Edits to an antibody Fv against a gene transfer agent family protein

The starting design is an antibody Fv that sits against helices and an adjoining loop of its target, a gene transfer agent family protein from Alphaproteobacteria. The heavy-chain CDR loops make most of the contact, with a smaller share from the light chain. The structures and binding effects described here are model predictions, and experiments might show something different.

Target sequence: MTISTMQFFGDAERAFALPMQQLVELERKLGCGAGAILNRLVAHQYAIADLVETIRLGLIGGGTSPFEAEALVVAYAHDRPLAEILPVALAVLEARFFGTAAAQETPSDE

Starting design: VH: QVQLVQSGAEVKKPGASVKVSCKAFGYTFTSSWIHWVRQAPGQGLEWVGWIFPFAGITNYAQKFQGRVTMTRDTSISTAYMELSRLRSDDTAVYYCARRAPGELYLRIWGQGTMVTVSS VL: DIQMTQSPSSVSASVGDRVTIACRASESVGSLLNWYQQRPGKAPQLLIYAASKLASGVPSRFSGSGSGTDFTLTINSLQPEDFATYYCQQGFIPPYTFGGGTKLEIK

Folding the sequences together gives this model.
Amino acid sequence: MTISTMQFFGDAERAFALPMQQLVELERKLGCGAGAILNRLVAHQYAIADLVETIRLGLIGGGTSPFEAEALVVAYAHDRPLAEILPVALAVLEARFFGTAAAQETPSDE
Amino acid sequence: QVQLVQSGAEVKKPGASVKVSCKAFGYTFTSSWIHWVRQAPGQGLEWVGWIFPFAGITNYAQKFQGRVTMTRDTSISTAYMELSRLRSDDTAVYYCARRAPGELYLRIWGQGTMVTVSS
Amino acid sequence: DIQMTQSPSSVSASVGDRVTIACRASESVGSLLNWYQQRPGKAPQLLIYAASKLASGVPSRFSGSGSGTDFTLTINSLQPEDFATYYCQQGFIPPYTFGGGTKLEIK
Repeated sequence: MTISTMQFFGDAERAFALPMQQLVELERKLGCGAGAILNRLVAHQYAIADLVETIRLGLIGGGTSPFEAEALVVAYAHDRPLAEILPVALAVLEARFFGTAAAQETPSDE
Repeated sequence: QVQLVQSGAEVKKPGASVKVSCKAFGYTFTSSWIHWVRQAPGQGLEWVGWIFPFAGITNYAQKFQGRVTMTRDTSISTAYMELSRLRSDDTAVYYCARRAPGELYLRIWGQGTMVTVSS
Repeated sequence: DIQMTQSPSSVSASVGDRVTIACRASESVGSLLNWYQQRPGKAPQLLIYAASKLASGVPSRFSGSGSGTDFTLTINSLQPEDFATYYCQQGFIPPYTFGGGTKLEIK
């Protein structure tokens, strides 16, 4: 999927995506639009929920069950240095906004 | 191929302004960040700021606040850095560099633009 | 601002040597630490990101380690093309500051 990204989170590479259902839920949970969420991450003005909910809903959108997604963020996000989780959250939002880096680039065979 | 091509060298007098351009090729310009980094002769790298072309949002190092303006023209995939009230210690090579989505590092760099400020 | 301190500022070494370069952050940056190589007259090139991950096309003789405030770049078995200046950079919060650089010279 052009909005799906594989990211190392906790102990393994995991699939993340924010299809429409998870994106709408993210906006509802955070009380603002996806653009504002992206801008807050970019500007280092994020709340903790901006990071954790993006990751949790990204896991669900990537195919992880809601129960397992909650357990993963408890294990690997809630009490971890923010520097470990910010790159994951940002990557998940960027994949939804722009697609993956490969999807944006001209094929290398010119 | 993915690359950034910068405008040519500039010679300026103290008090003048300079505007350096950085044209992007081979990727969707609006979705990647452009950072500006300078290097005075014989010195290390100094981060100047970034622009996020999608939204036009900028962030400047405090040292440059009030003197630097970063803009972009999405129709020609080009970012700009303008530095005003130039001083001799602004003499440096100015680089633009791309941060692609999902990356927290600068993989693609322009060739650099030498700006010389002398009386 | 997070200050990045590199040591040593220069090192002389021979082809085949093992070289270690240190970088210290004034505040924790987690693992958001990048290393760049700059050859004379050229733009910097990414070597390592996320403290320890090799950029595409970078030889395995380069390795990075560390987290928090203390980081190390190691070059095993130096090659002639490795004589350059190396910079660390924190990627955690703006301004995304660089270390002062370490110039690696041929002995």

Residues are numbered sequentially along each chain, not by an antibody scheme. Heavy-chain W33, W50, F52, F54 and I57 cover a largely hydrophobic surface formed by target L38, N39, V42 and F98. Heavy-chain G26 to T28 run alongside target Q104 to T106, while heavy-chain R98 and R99 face target glutamates. Heavy-chain L104 and light-chain F92 reach target P87 and A83, respectively. Each variant is made from, and compared with, the best design so far, called the parent.

Heavy-chain R99N replaces a CDR-H3 arginine that forms a salt bridge with target E94. The variant is predicted to bind more weakly, and the parent stays. No reliable pose emerges for it, so its contacts cannot be described. Asparagine is neutral and much shorter than arginine, which makes loss of the charge pair the likely cause.

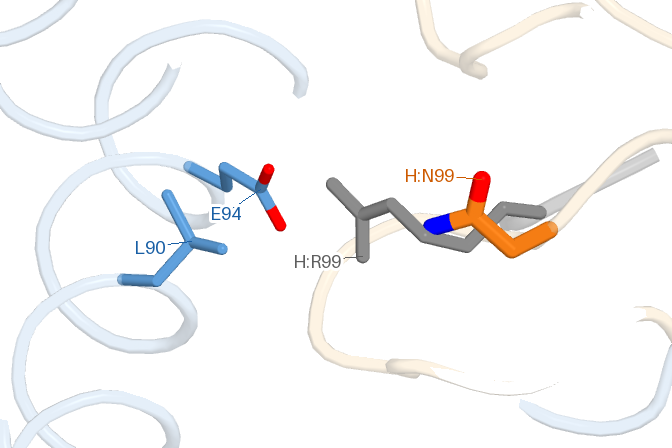
Heavy-chain R99N near target L90 and E94, with the old side chain in gray, the new one in orange and target residues in blue. In every panel, a dashed line is a polar contact in that particular model; some don't hold up in repeat predictions, and the text doesn't count them.

Heavy-chain T28I changes a CDR-H1 threonine that lies against target Q104 and shares a backbone-to-backbone hydrogen bond with it. Computed binding goes up, and this variant becomes the parent. Isoleucine makes the same contacts, so they do not explain the gain. It is branched near the backbone like threonine, and may preserve the local shape while offering more nonpolar surface.

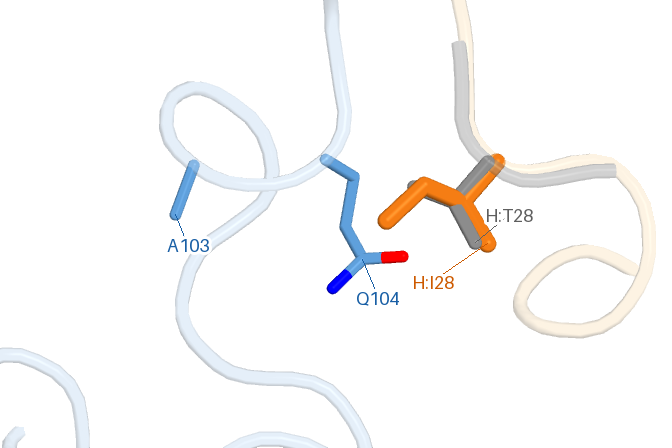
Heavy-chain T28I beside target A103 and Q104.

Heavy-chain T30I and L104F come together in one variant. In CDR-H1, T30 only grazes target F98, and in CDR-H3, L104 rests on target P87. The pair is expected to help, and both edits are carried forward. Each new residue keeps the contact of the old one, and light-chain F92 picks up target L82. Aromatic rings often stack well on proline, which could favor the phenylalanine, but neither edit is tested alone and the credit cannot be divided.

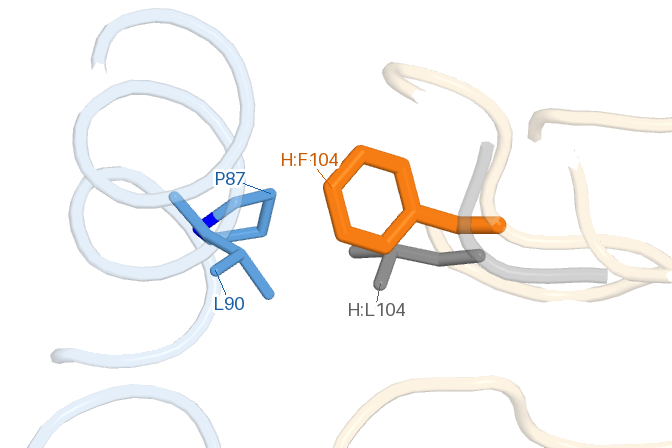
Heavy-chain L104F with target P87 and L90.

Heavy-chain S31I alters a CDR-H1 serine that touches target F98 and Q104 and hydrogen bonds to Q104. Predicted affinity falls, so serine stays. Isoleucine touches both residues but has no hydroxyl for the bond. Nearby, heavy-chain W33 loses target L90 and trades its hydrogen bond to target E94 for simple packing, which suggests that the added bulk also disturbs a neighbor.

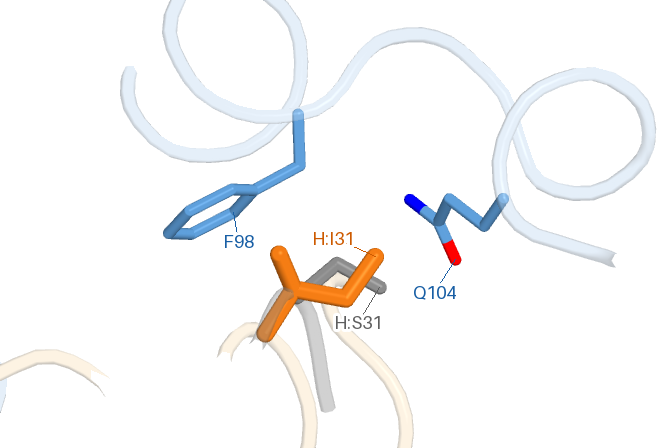
Heavy-chain S31I with target F98 and Q104.

In CDR-H2, heavy-chain F52N removes a ring that lies against target L38, V42 and F98. Computed binding is about the same, and the parent is kept. Asparagine reaches only V42, so the contacts shrink with no clear penalty. The surrounding aromatic residues may cover enough of this patch to make the ring dispensable.

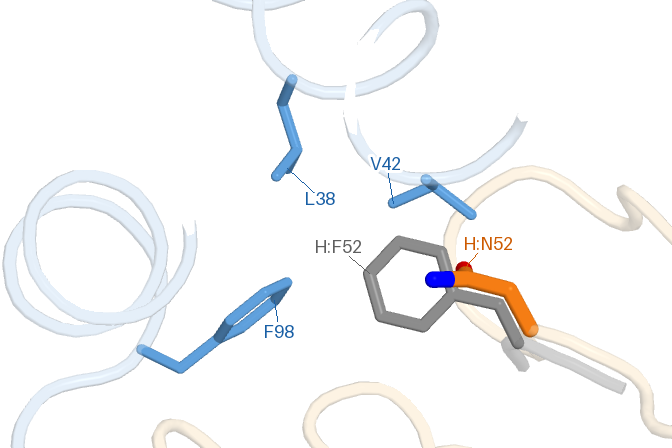
Heavy-chain F52N among target L38, V42 and F98.

Light-chain Y96F takes the hydroxyl off a CDR-L3 tyrosine that just brushes target H44. Predicted affinity hardly moves, and the edit is not retained. Phenylalanine has the same marginal contact, so the hydroxyl probably contributes little to the interface.

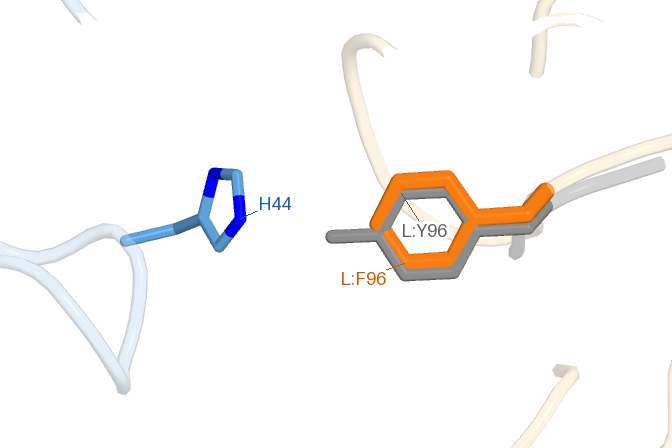
Light-chain Y96F near target H44.

Heavy-chain F54Y adds a hydroxyl to a CDR-H2 ring that contacts target L38, F97 and F98. The variant is predicted to bind about as tightly as the parent, which stays in place. Tyrosine gives up L38 but still meets both target phenylalanines. Either ring seems able to supply that aromatic packing.

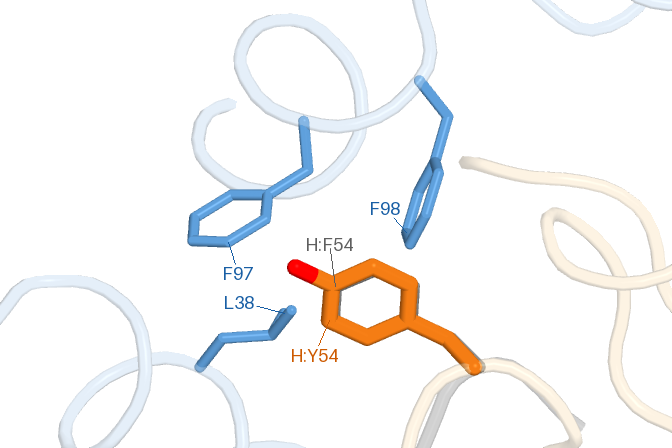
Heavy-chain F54Y with target L38, F97 and F98.

Heavy-chain R98F replaces the CDR-H3 arginine that lies along target E105 and forms a salt bridge with it. The edit is expected to hurt and is dropped. Phenylalanine finds no stable contact with the target, and heavy-chain V2 also loses E105, although heavy-chain Y27 gains contacts with target Q104 and T106. The likely cost is that an uncharged ring cannot balance the glutamate's negative charge.

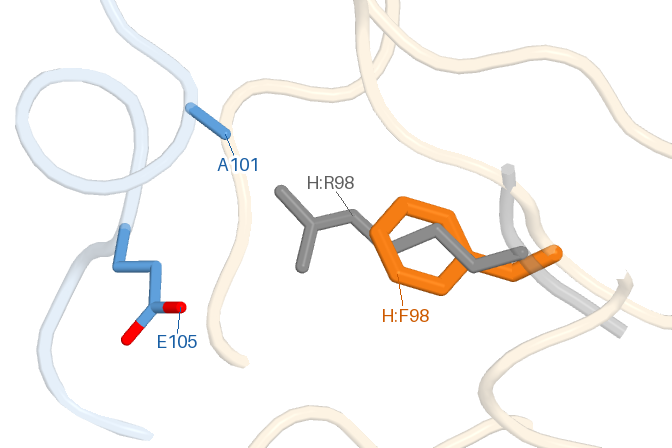
Heavy-chain R98F with target A101 and E105.

Light-chain I93G removes a CDR-L3 side chain that rests against target H44. Computed binding stays roughly level, and the parent is unchanged. Glycine scarcely reaches the histidine, and heavy-chain I57 loses its contact with target V42. The packing at light-chain position 93 therefore appears to add little.

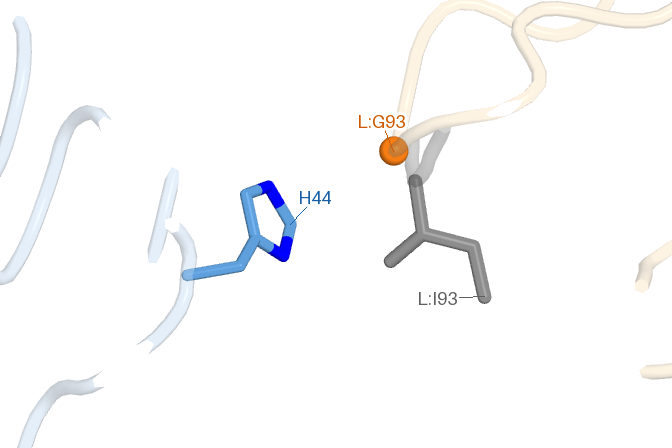
Light-chain I93G beside target H44.

Light-chain G30L puts a side chain on a CDR-L1 glycine that has only a glancing contact with target A83. This variant is expected to be a stronger binder and becomes the parent. Leucine lies against target E84, as light-chain F92 now does too. Across the interface, contacts between CDR-H1 and target Q104 and E105 loosen somewhat. The gain plausibly comes from filling space at the edge of the site, where leucine can cover the nonpolar stem of the glutamate.

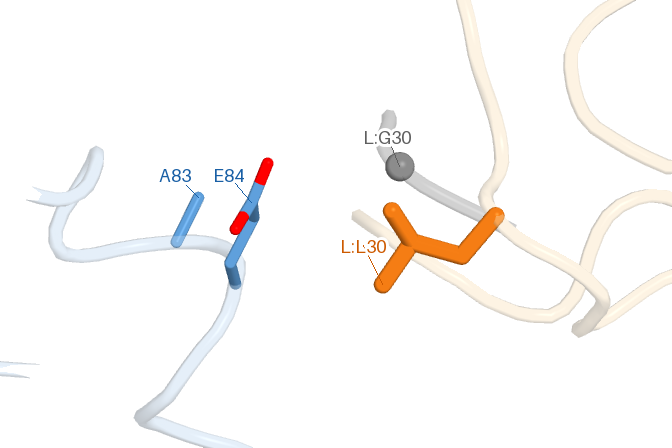
Light-chain G30L with target A83 and E84.

Heavy-chain S31N and W33V change two CDR-H1 residues at once. The serine touches target F98 and hydrogen bonds to target Q104, while the tryptophan spans target V42 and L90 and hydrogen bonds to target E94. Computed binding goes down, and neither edit is kept. Asparagine retains F98 without the bond to Q104, and valine is left with only a faint contact to V42. Heavy-chain I28 also loses Q104, and light-chain K53 loses a salt bridge with target E13. Valine has neither the reach nor the ring NH of tryptophan, but either edit could account for the decline.

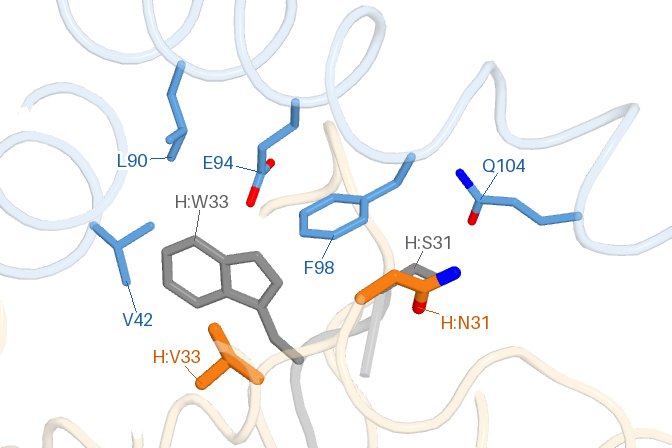
Heavy-chain S31N and W33V with target V42, L90, E94, F98 and Q104.

Heavy-chain I57E places a charge in CDR-H2, where isoleucine sits against target N39, V42 and A43. Predicted affinity falls sharply, and the parent stands. The variant cannot be placed on the target with confidence, so any explanation is tentative. A carboxylate on this uncharged, mostly nonpolar stretch of helix would probably have to shed water without gaining a charged partner.

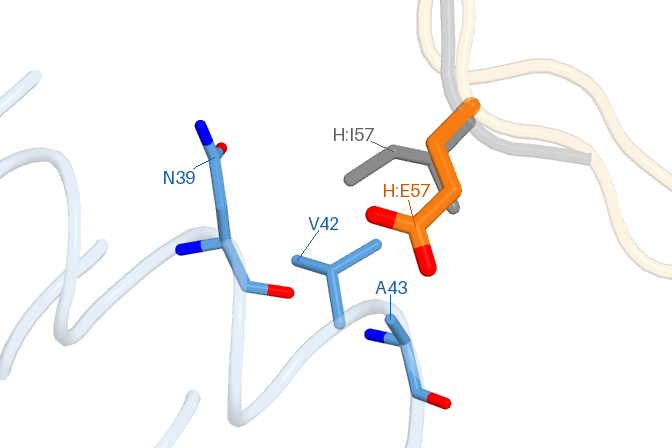
Heavy-chain I57E laid onto the parent's pose, with target N39, V42 and A43.

Heavy-chain I57F puts an aromatic ring in place of the same isoleucine, again facing target N39, V42 and A43. The result is expected to be a weaker binder, so isoleucine remains. Phenylalanine touches the same residues, while heavy-chain F104 gains target A91 and light-chain P94 loses target H44. These contacts give no clear reason for the drop. Taken with the glutamate variant, the result suggests that size and shape matter here as well as hydrophobicity.

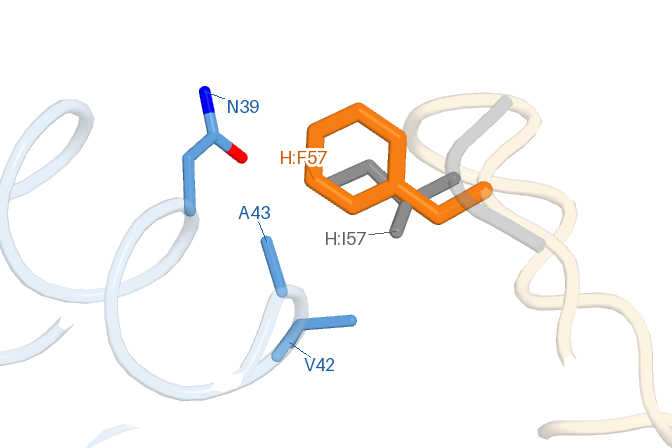
Heavy-chain I57F with target N39, V42 and A43.

In CDR-L1, light-chain L32Y replaces a leucine that leans on target P87. The variant is predicted to bind more tightly and takes over as the parent. Tyrosine sits on the same proline, and its flat ring may be the better match. In the heavy chain, Y27 regains target E105, S31 again lies against target Q104, and I28 recovers its backbone-to-backbone bond with Q104, so part of the benefit could come from how the whole Fv settles.

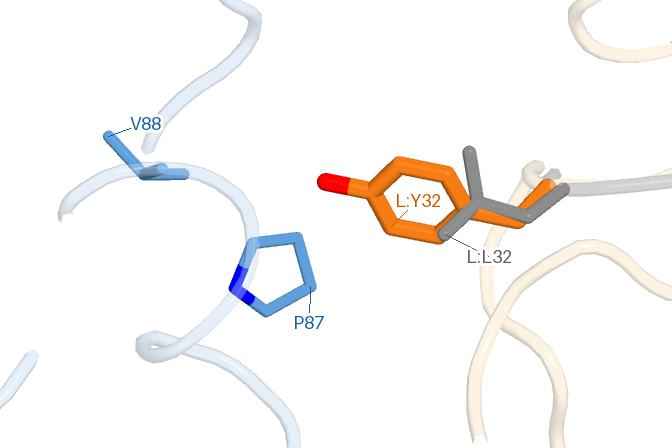
Light-chain L32Y with target P87 and V88.

Heavy-chain S31Y is combined with light-chain Y32L. The serine contacts target F98 and Q104 and hydrogen bonds to the latter, and the light-chain tyrosine covers target P87. Together the edits are expected to hurt, and both are discarded. The new heavy-chain tyrosine touches the same residues as serine, but its bond to Q104 now involves backbone, and heavy-chain R107 loses a salt bridge with target E105. Leucine still reaches P87. Since Y32L undoes a favorable edit, the effect of S31Y itself is uncertain.

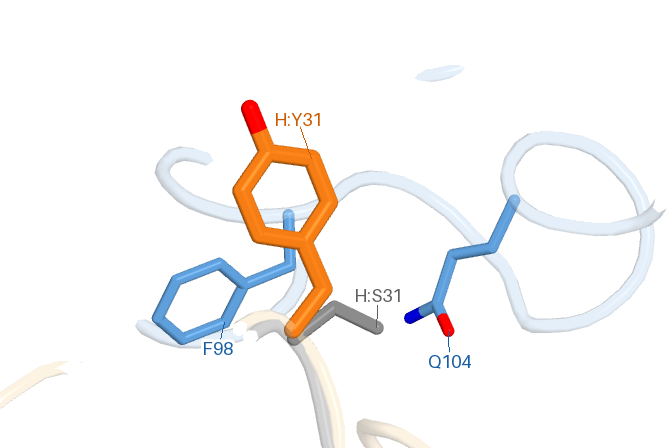
Heavy-chain S31Y with target F98 and Q104.

Heavy-chain S31Q swaps that serine, with its packing on target F98 and Q104 and its hydrogen bond to Q104, for a longer polar residue. Computed binding goes down, leaving the parent as it is. Glutamine keeps the packing and bonds to Q104 by way of backbone, while heavy-chain S32, R98 and P101 all gain contacts with Q104. The added contacts bring no net benefit, perhaps because serine's short hydroxyl holds Q104 in a more favorable arrangement.

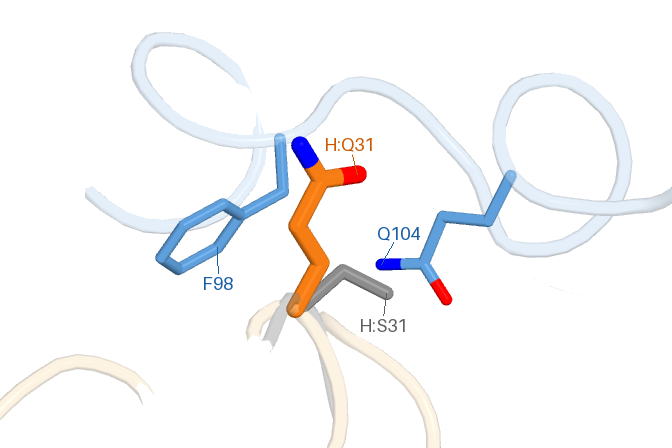
Heavy-chain S31Q with target F98 and Q104.

Heavy-chain A100F enlarges a CDR-H3 alanine that sits against target A101. The variant is predicted to bind more weakly and is set aside. The ring reaches target Q104 as well as A101, but the backbone hydrogen bonds from heavy-chain G26 and I28 to target T106 and Q104 disappear, as does the contact of heavy-chain V2 with target E105. The larger side chain probably pushes this stretch of the target away from CDR-H1.

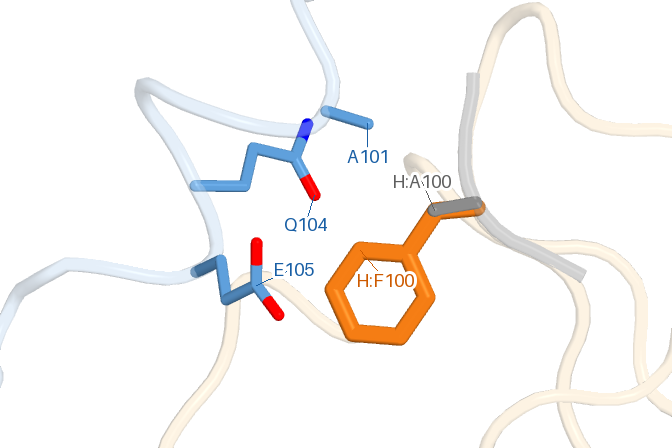
Heavy-chain A100F with target A101, Q104 and E105.

The best design of the series carries heavy-chain T28I, T30I and L104F with light-chain G30L and L32Y. It is predicted to bind far more tightly than the starting design, and its interface is modelled with confidence.

Final design: VH: QVQLVQSGAEVKKPGASVKVSCKAFGYIFISSWIHWVRQAPGQGLEWVGWIFPFAGITNYAQKFQGRVTMTRDTSISTAYMELSRLRSDDTAVYYCARRAPGEFYLRIWGQGTMVTVSS VL: DIQMTQSPSSVSASVGDRVTIACRASESVLSYLNWYQQRPGKAPQLLIYAASKLASGVPSRFSGSGSGTDFTLTINSLQPEDFATYYCQQGFIPPYTFGGGTKLEIK

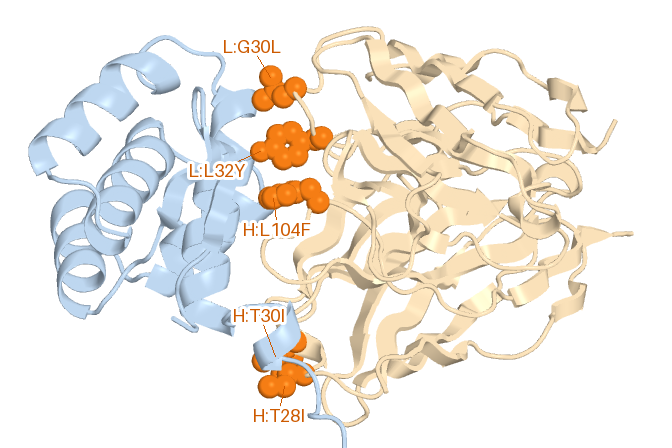
The whole final complex, with the target in pale blue, the binder in pale orange and the side chains that differ from the start as orange spheres.

Against this target, the predictions favor arginines at heavy-chain 98 and 99, paired with target E105 and E94. They also favor a close fit along target Q104 to T106, with backbone hydrogen bonds from CDR-H1, isoleucine at heavy-chain 28, serine at heavy-chain 31 and a small residue such as alanine at heavy-chain 100.

On the helix bearing target N39, V42 and A43, the predictions prefer the branched, nonpolar isoleucine at heavy-chain 57. Tryptophan at heavy-chain 33 links that helix to target L90 and E94 and looks worth keeping, though it is changed only as part of a pair. Around target E84 and P87, larger side chains are favored: leucine at light-chain 30, tyrosine at light-chain 32 and possibly phenylalanine at heavy-chain 104, whose effect is not separated from that of heavy-chain T30I. Heavy-chain 52 and 54 and light-chain 93 and 96 tolerate the edits tried.

The predictions argue against removing either arginine, against adding bulk at heavy-chain 31 or 100, and against an aromatic ring or, most of all, a negative charge at heavy-chain 57.